# Nanobody edits against a Chloroflexota peptidase

The target is a peptidase from a Chloroflexota bacterium, possibly a single domain of it: MLLARHQLDMLFAHAATGSTEVCGILTGRAWPGVVVESVIAARNVHPQPQRHFLLDAATLLQADHAARVRGHTIIGFYHSHPNGLALPSALDHREAWPQLLTVIIAVEQGRPRCLSAWRCADTMLQPEPIEIHAGVMPLAAEA

The starting nanobody, numbered sequentially rather than by an antibody scheme: QVQLQESGGGLVQPGGSLRLSCAASGTENFILYVGWYRQAPGKERELVASIFLGTLLYYAESVEGRFTISRDNVKNTLYLQMNSLKPEDTAMYYCRDGYSGSWGQGTQVTVSS

Predicted complex (target, then binder):
């Protein structure tokens, strides 16, 4: 998964905003390799946001539309773990969808610490390598 | 409350076809991500086909080219067209609304030689 430096900063900035799980959407290109083109913050509408997430449906639909206008697609979701663990939970494994990445931001005492990416393979999430690049930084298009 | 009702299962000869339907009620979000699963006797439940936002389709390797998933957003109904059926396709077929996590009660498909 190819991620620009400013996109990493956006992920960490969102993960730092609260004490519960945050979540959002990654859009971009899935072939020939996974390239993140946009990071879209969503609301966590799960009734138990301390340990779970559910993306608000309106943001999900808007992100899909915006991606399609650019010739992109939703490539995965991200969420934070306020317990400091960058590993998928049992629920993360069960709720993963085929062809979508799961990105986890470990947050320790309100501070984002690291990022992990996971690909859904069969019934299990498997590690996806992350590559950070300087990139061309589009102004305001990512927010 | 989300409710899912499967139909269209039955007994069919090898090489035959069936069309499964799953009618959804109690949700405006059935268009987000939905799929068909199956469970054969003595086996784990497996994903057969799914639609994510109407644009990302998935098929299990064992059914690719034979099965077609589709959705009618006006009728709020998910379909599975099953062609060239094999005895190995014999299972209980379940509809799932991935957004709510809800399951239907299932419909039996039996392919007998």
């Amino acid at each position: 998964m190819l991620l620009a430096r400013h996109q990493l900063d956006m992920l960490f900035a969102h993960a730092a905003t609260g004490s519960t799980e945050v979540c959002g959407i990654l859009t971009g290109r899935a072939w020939p390799g996974v390239v993140v083109e946009s990071v879209i913050a969503a609301r966590n509408v799960h009734p138990q946001p301390q340990r779970h997430f559910l993306l608000d449906a309106a943001t999900l639909l808007q992100a899909d539309h915006a991606a399609r206008v650019r010739g992109h697609t939703i490539i995965g979701f991200y969420h934070s773990h306020p317990n400091g663990l960058a590993l998928p939970s049992a629920l993360d494994h069960r709720e993963a969808w085929p062809q979508l990445l799961t990105v986890i931001i470990a947050v320790e005492q309100g501070r984002p610490r690291c990022l992990s990416a996971w690909r859904c393979a069969d019934t299990m999430l498997q590690p996806e390598p992350i590559e950070i690049h300087a990139g061309v930084m589009p102004l305001a298009a990512e927010a | 409350q989300v409710q899912l009702q499967e139909s269209g299962g039955g007994l069919v000869q090898p090489g035959g076809s069936l069309r499964l339907s799953c009618a959804a009620s109690g949700t405006e979000n059935f268009i987000l991500y939905v799929g068909w699963y199956r469970q054969a006797p003595g086996k784990e439940r497996e994903l057969v086909a799914s639609i994510f936002l109407g644009t990302l389709l998935y098929y299990a390797e064992s059914v690719e080219g034979r099965f077609t998933i589709s959705r009618d957003n006006v009728k709020n109904t998910l379909y599975l067209q099953m062609n060239s059926l094999k005895p190995e396709d014999t299972a209980m077929y379940y509809c799932r609304d991935g957004y709510s996590g809800s399951w239907g009660q299932g419909t039996q498909v039996t392919v007998s030689s």

All structures and binding outcomes here are computer predictions, not measurements.

## Phenylalanine in place of Tyr33, isoleucine in place of Leu56

With the starting nanobody as the reference, this pair of edits is predicted to be strongly deleterious. In the reference, CDR1 Tyr33 rests against target Trp97, and CDR2 Leu56 against target Gln99. The mutant loses a hydroxyl at one site, moves a methyl branch at the other, and cannot be placed reliably on the target. The pair alone cannot show which edit is responsible.

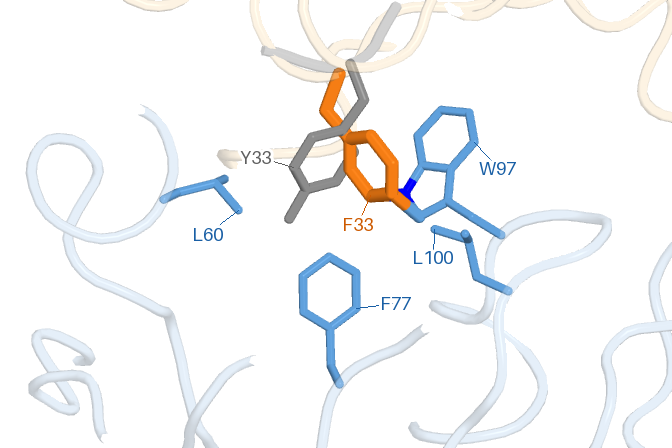
Phenylalanine in place of Tyr33 near target Leu60, Phe77, Trp97 and Leu100, with the old side chain gray, the new one orange and target residues blue. The close-ups each come from a single predicted structure, whose polar contacts are dashed; the discussion ignores those that don't recur across predictions.

## Isoleucine in place of Leu56

Alone, isoleucine in place of Leu56 is predicted to be strongly deleterious. Leucine's contact with target Gln99 gives way to an uncertain binding mode. Isoleucine branches closer to the backbone, which may fit poorly in this version of CDR2. This edit suffices to explain the previous result, leaving the effect of Phe33 unknown.

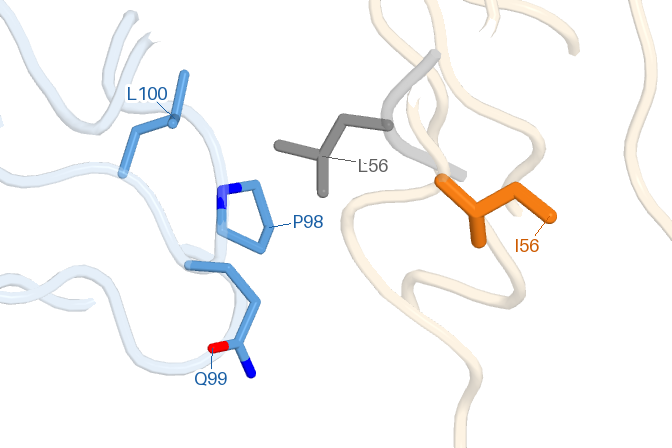
Isoleucine in place of Leu56, with target Pro98, Gln99 and Leu100.

## Isoleucine in place of Phe52, serine in place of Thr55

Together these CDR2 edits are predicted to be beneficial, and the mutant becomes the reference. Phe52 lies against target Ile74, Phe77 and Leu100, whereas the smaller Ile52 keeps Leu100 and meets Trp97 and Pro98. Thr55 simply leans on target Arg68, while Ser55 hydrogen-bonds to it.

Elsewhere, binder Tyr33 gains target Pro98, binder Tyr99 gains target Ala57, and the backbone of binder Leu57 hydrogen-bonds to target Gln99. Binder Ser50 leaves target Trp97, and binder Leu53 leaves target Leu60. CDR2 may be settling into a better fit, though neither edit can be credited separately.

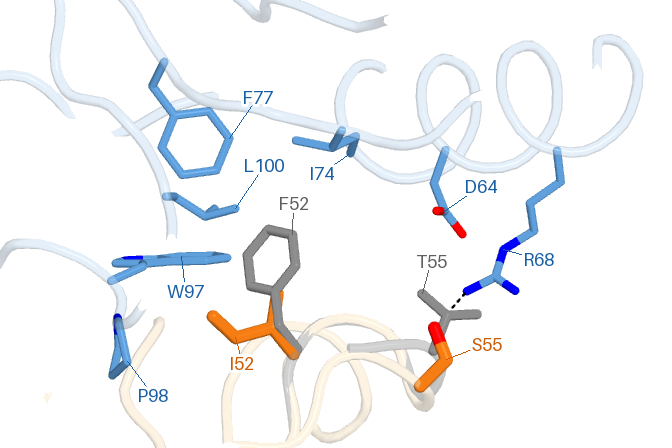
Isoleucine in place of Phe52 and serine in place of Thr55, with target Asp64, Arg68, Ile74, Phe77, Trp97, Pro98 and Leu100.

## Serine in place of Leu53

Serine at this CDR2 position is predicted to be highly deleterious. Leu53 spans target Asp64, on a helix, and Ile74, on a strand. With serine, no dependable complex emerges, probably because a short polar side chain cannot supply leucine's nonpolar bulk between them.

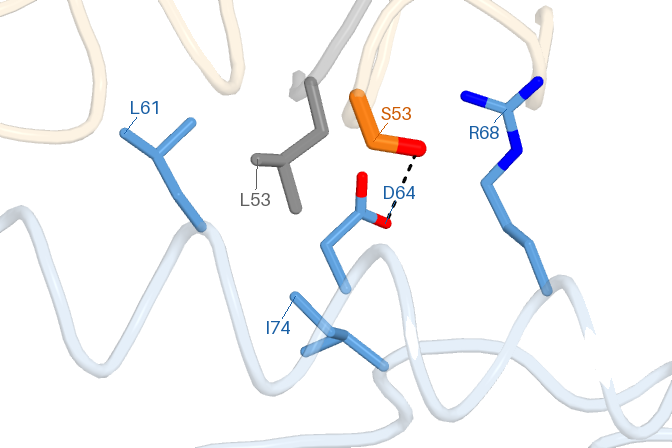
Serine in place of Leu53, with target Leu61, Asp64, Arg68 and Ile74.

## Valine in place of Leu56

Shortening Leu56 to valine is predicted to be strongly deleterious. In the current reference, leucine touches both Gln99 and Leu100 on a target strand, while the mutant's placement is uncertain. Valine is also hydrophobic, so the cost may come from its shorter reach or different shape.

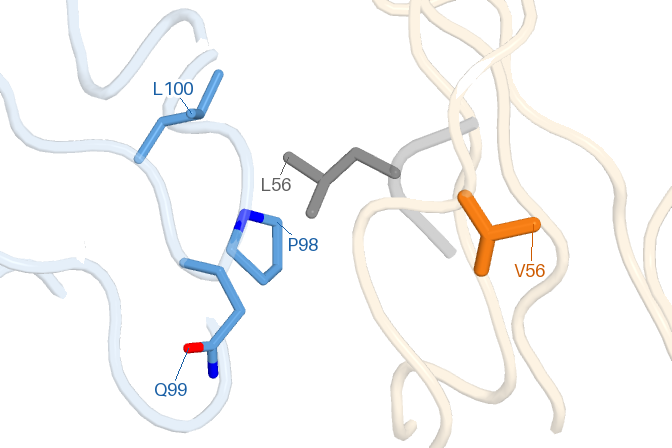
Valine in place of Leu56, with target Pro98, Gln99 and Leu100.

## Tyrosine in place of Ile31, leucine in place of Tyr58

The combination is predicted to be severely deleterious. CDR1 Ile31 only grazes target Leu61, but CDR2 Tyr58 lies along target Pro98, Gln99 and Asp122 and hydrogen-bonds to the aspartate. The mutant has no trustworthy binding mode. Leucine lacks both the ring and the hydroxyl, a plausible cause, although a bulky Tyr31 could also interfere.

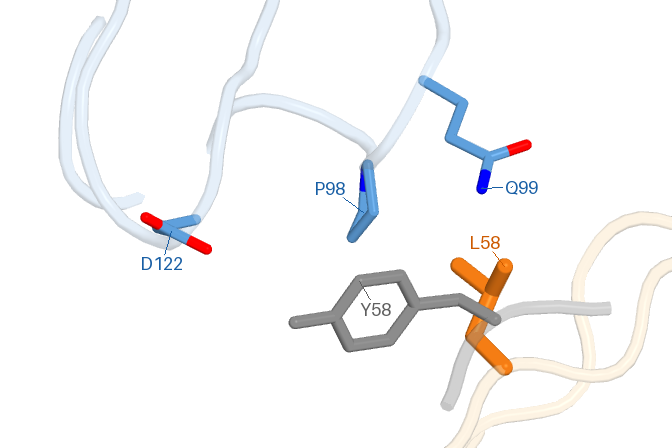
Leucine in place of Tyr58, with target Pro98, Gln99 and Asp122.

## Glutamine in place of Tyr33, phenylalanine in place of Ile52

These edits are predicted to be strongly deleterious. Gln33 keeps tyrosine's contact with target Trp97 but loses Pro98. Phe52 also gives up Pro98, retaining Trp97 and Leu100 and returning to target Ile74 and Phe77. Those added contacts evidently do not compensate. Uncovering the proline may matter, but the two effects cannot be separated.

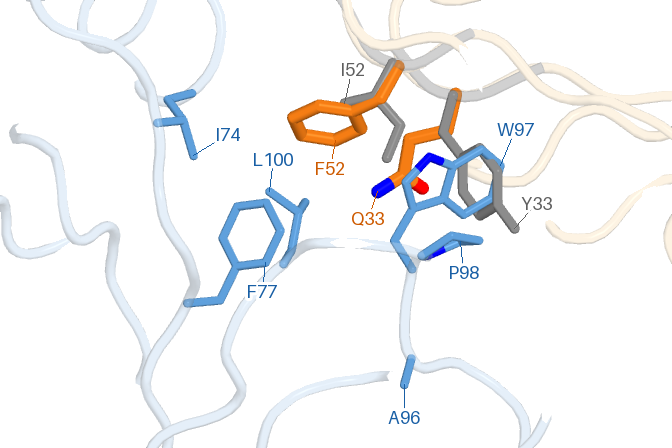
Glutamine in place of Tyr33 and phenylalanine in place of Ile52, with target Ile74, Phe77, Ala96, Trp97, Pro98 and Leu100.

## Asparagine in place of Leu53

A strongly deleterious effect is predicted for asparagine here. Leucine's contacts with target Asp64 and Ile74 give way to an unresolved binding mode. Asparagine is close to leucine in size but polar, so together with the serine result it suggests that this site needs a nonpolar side chain, even beside an aspartate.

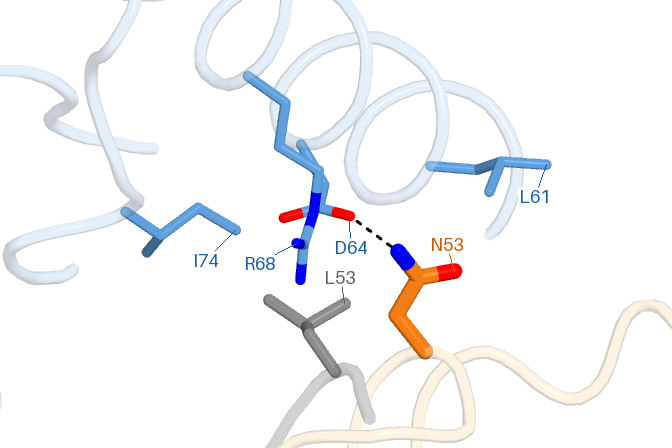
Asparagine in place of Leu53, with target Leu61, Asp64, Arg68 and Ile74.

## Serine in place of Tyr33

This single edit is predicted to be highly deleterious. Serine still touches target Trp97 but no longer Pro98, and the nanobody shifts. Binder Leu32 trades target Ala57 for Trp97, binder Leu56 leaves target Leu100, and the backbone hydrogen bond from binder Leu57 to target Gln99 disappears. The tyrosine ring appears to brace the wider interface against this target loop.

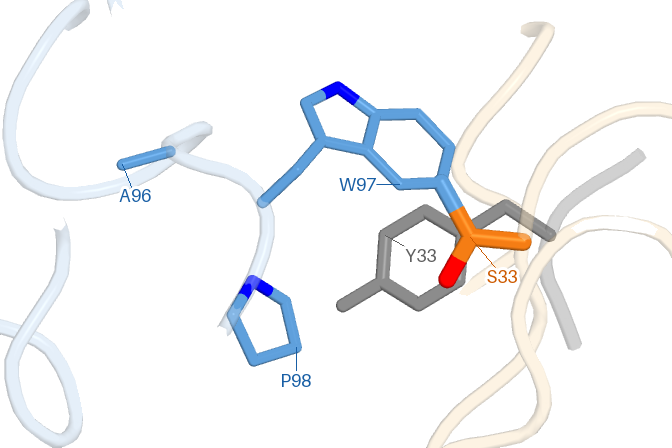
Serine in place of Tyr33, with target Ala96, Trp97 and Pro98.

## Leucine in place of Tyr99

Leucine at this CDR3 position is predicted to be strongly deleterious. Binder Tyr99 sits against target Leu54 and Ala57 and hydrogen-bonds to the backbone of target Leu55 and Ala57, where a loop meets a helix. The mutant cannot be positioned with confidence. Leucine's side chain is shorter and cannot form those bonds, so an anchor is probably lost.

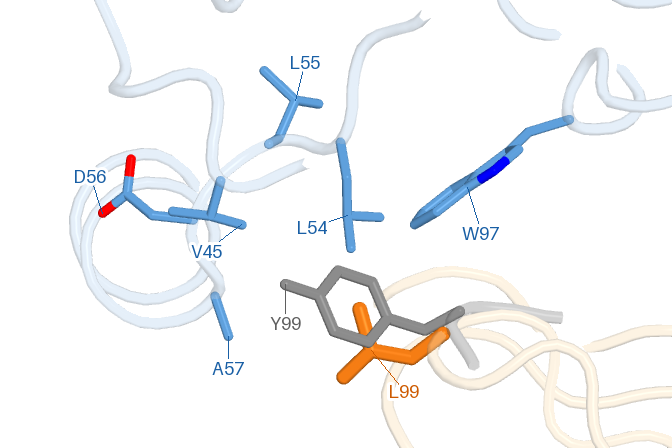
Leucine in place of Tyr99, laid onto the reference pose, with target Val45, Leu54, Leu55, Asp56, Ala57 and Trp97.

## Proline in place of Arg96

The proline mutant is predicted to be severely deleterious. CDR3 Arg96 forms a salt bridge with target Glu95, and the mutant finds no reliable orientation. Proline removes the positive charge and also constrains the backbone, either of which could be responsible.

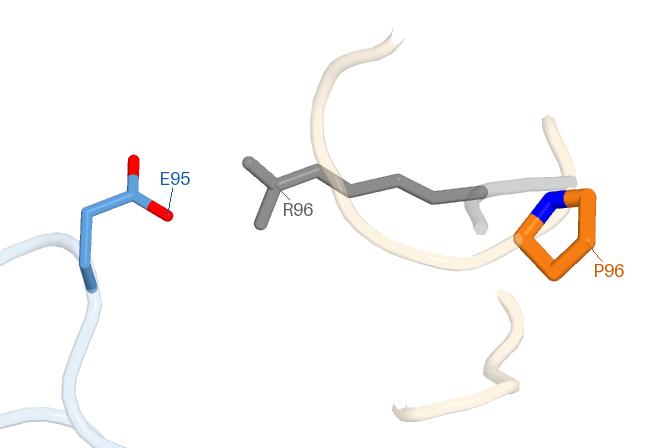
Proline in place of Arg96, laid onto the reference pose, with target Glu95.

## Serine in place of Ile52, asparagine in place of Ser55

This CDR2 pair is predicted to be strongly deleterious. Ser52 hydrogen-bonds to target Trp97 but gives up isoleucine's nonpolar contacts with Trp97, Pro98 and Leu100. Asn55 loses serine's hydrogen bond to target Arg68 and finds no stable partner. The new bond seems a poor exchange for these losses, whose separate costs are unknown.

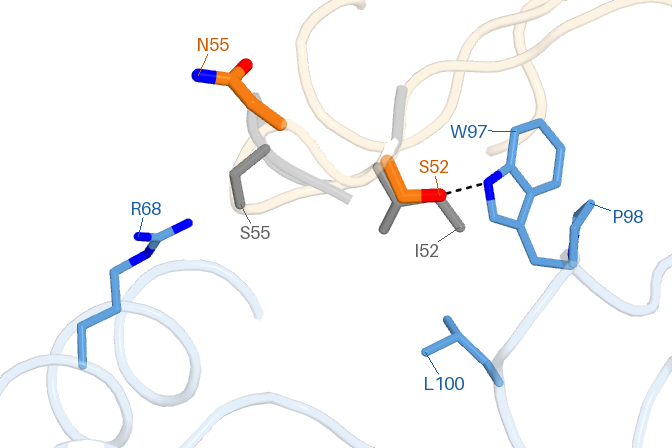
Serine in place of Ile52 and asparagine in place of Ser55, with target Arg68, Trp97, Pro98 and Leu100.

## Isoleucine in place of Leu56, with Ile52 and Ser55 present

In this background, isoleucine in place of Leu56 is predicted to be beneficial, and the mutant becomes the reference. Leucine rests on target Gln99 and Leu100, whereas isoleucine only brushes them, along with Thr73 and Ile74. Such light contacts do not explain the gain. The same edit is predicted to be strongly deleterious in the starting nanobody, so its value seems to depend on the neighboring CDR2 residues.

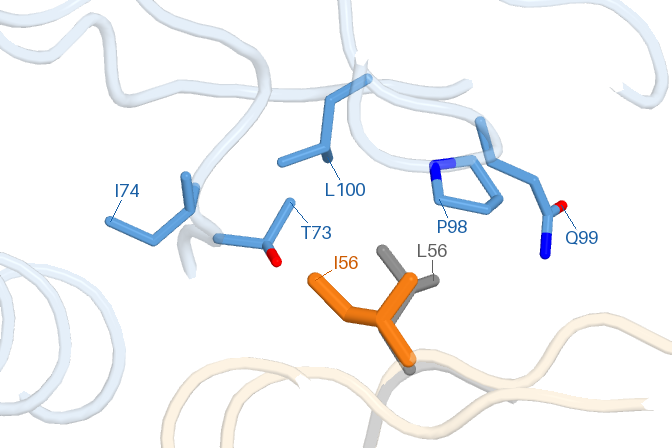
Isoleucine in place of Leu56, with target Thr73, Ile74, Pro98, Gln99 and Leu100.

## Aspartate in place of Leu32

Aspartate at this CDR1 position is predicted to be highly deleterious. Leu32 covers target Ala57, Leu60 and Leu61, a nonpolar helix face, while the mutant yields no credible complex. Burying a carboxylate there would probably strip away its water without offering a polar partner.

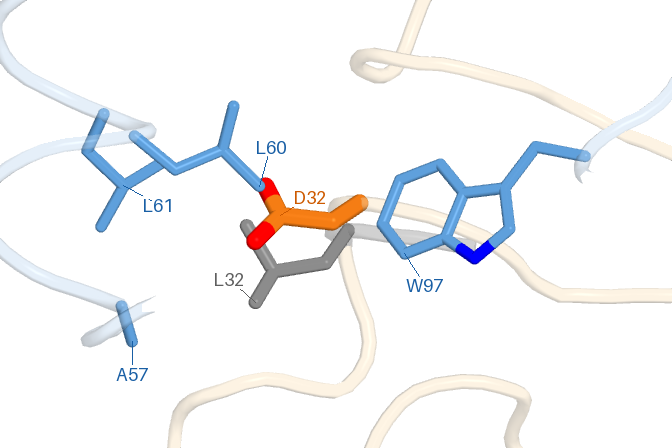
Aspartate in place of Leu32, laid onto the reference pose, with target Ala57, Leu60, Leu61 and Trp97.

## Leucine in place of Tyr99, with Ile56 present

The edit is again predicted to be strongly deleterious. Binder Tyr99 now touches target Trp97 as well as Leu54 and Ala57, and keeps its hydrogen bonds to the backbone of target Leu55 and Ala57. Leucine once more leaves the binding mode uncertain, suggesting that the ring and hydroxyl matter in both backgrounds.

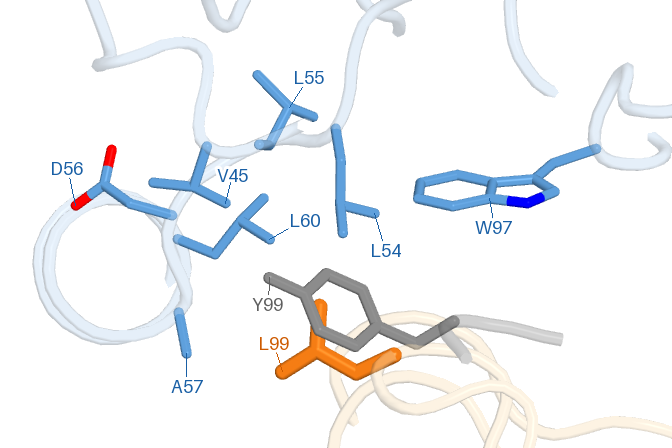
Leucine in place of Tyr99, with target Val45, Leu54, Leu55, Asp56, Ala57, Leu60 and Trp97.

## Methionine in place of Tyr33, leucine in place of Ile52

Together these edits are predicted to be strongly deleterious. Met33 keeps target Trp97 but loses Pro98, and Leu52 keeps target Leu100 but loses Trp97 and Pro98. Binder Ser50 regains target Trp97 and binder Leu53 regains target Leu60, while framework Leu47 leaves target Thr123 and binder Tyr99 leaves Trp97. Both new side chains are hydrophobic, so shape probably matters at one or both positions.

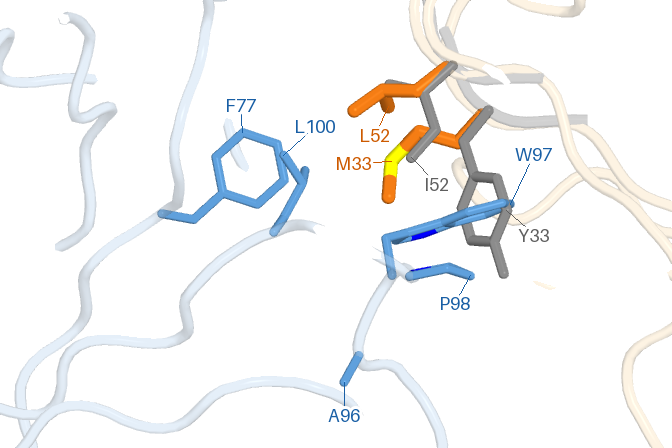
Methionine in place of Tyr33 and leucine in place of Ile52, with target Phe77, Ala96, Trp97, Pro98 and Leu100.

## Threonine in place of Ile52

Threonine alone is predicted to be severely deleterious. Ile52 nestles against target Trp97, Pro98 and Leu100, whereas the mutant has no well-defined placement. Threonine branches like isoleucine but is shorter and carries a hydroxyl, which likely suits this nonpolar patch poorly.

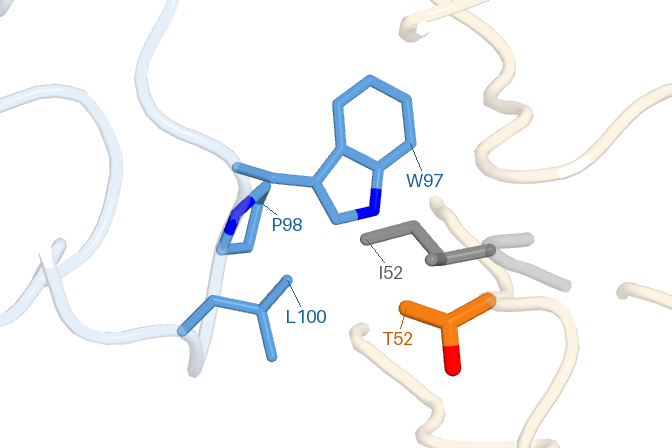
Threonine in place of Ile52, with target Trp97, Pro98 and Leu100.

## Tyrosine in place of Arg96

This CDR3 edit is predicted to be strongly deleterious. Tyrosine cannot reproduce arginine's salt bridge with target Glu95, and the modelled complex becomes unreliable. Since tyrosine lacks proline's backbone constraint, the lost charge pair is the simplest explanation for both results.

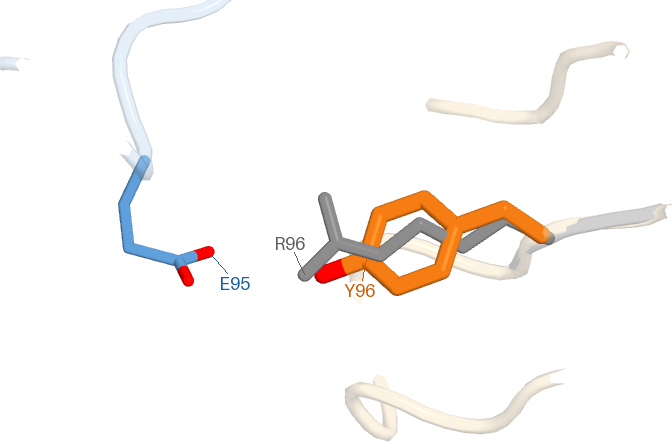
Tyrosine in place of Arg96, laid onto the reference pose, with target Glu95.

## The best design and what the target favors

The best design carries isoleucine in place of Phe52, serine in place of Thr55 and isoleucine in place of Leu56: QVQLQESGGGLVQPGGSLRLSCAASGTENFILYVGWYRQAPGKERELVASIILGSILYYAESVEGRFTISRDNVKNTLYLQMNSLKPEDTAMYYCRDGYSGSWGQGTQVTVSS

It is predicted to bind far better than the starting nanobody, with a confidently modelled interface.

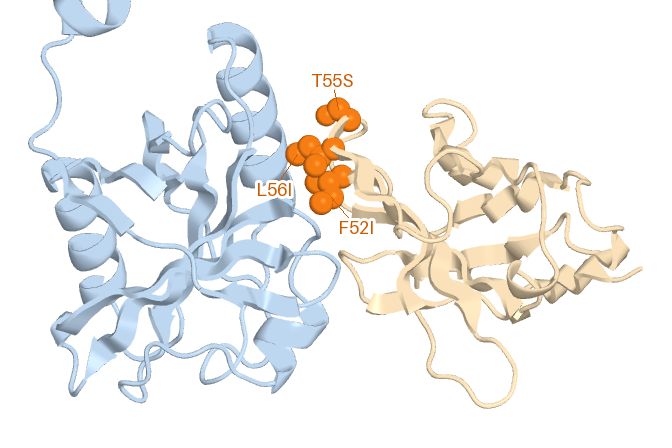
The whole final complex, with the target pale blue, the binder pale orange and side chains that differ from the start as orange spheres.

The predictions favor close nonpolar cover of target Trp97, Pro98 and Leu100, supplied by the ring of binder Tyr33 and the branched chain of Ile52. They also favor leucine at binder position 32, against the helix face of target Ala57, Leu60 and Leu61, and at position 53, against target Asp64 and Ile74.

Among polar contacts, the predictions favor binder Arg96 paired with target Glu95, and binder Tyr99 bonded to the backbone of target Leu55 and Ala57. Binder Ser55 bonds to target Arg68 and binder Tyr58 to target Asp122. Both look worth keeping, though neither is edited alone. The backbones of binder Leu53 and Leu57 add hydrogen bonds to target Arg68 and Gln99, respectively.

The predictions argue against polar or charged replacements at binder positions 32, 52 and 53, and against losing the ring at 33, the charge at 96 or the tyrosine at 99. At position 56 they disfavor valine and favor isoleucine only once Ile52 and Ser55 are present, so even a conservative edit needs to be judged alongside its neighbors.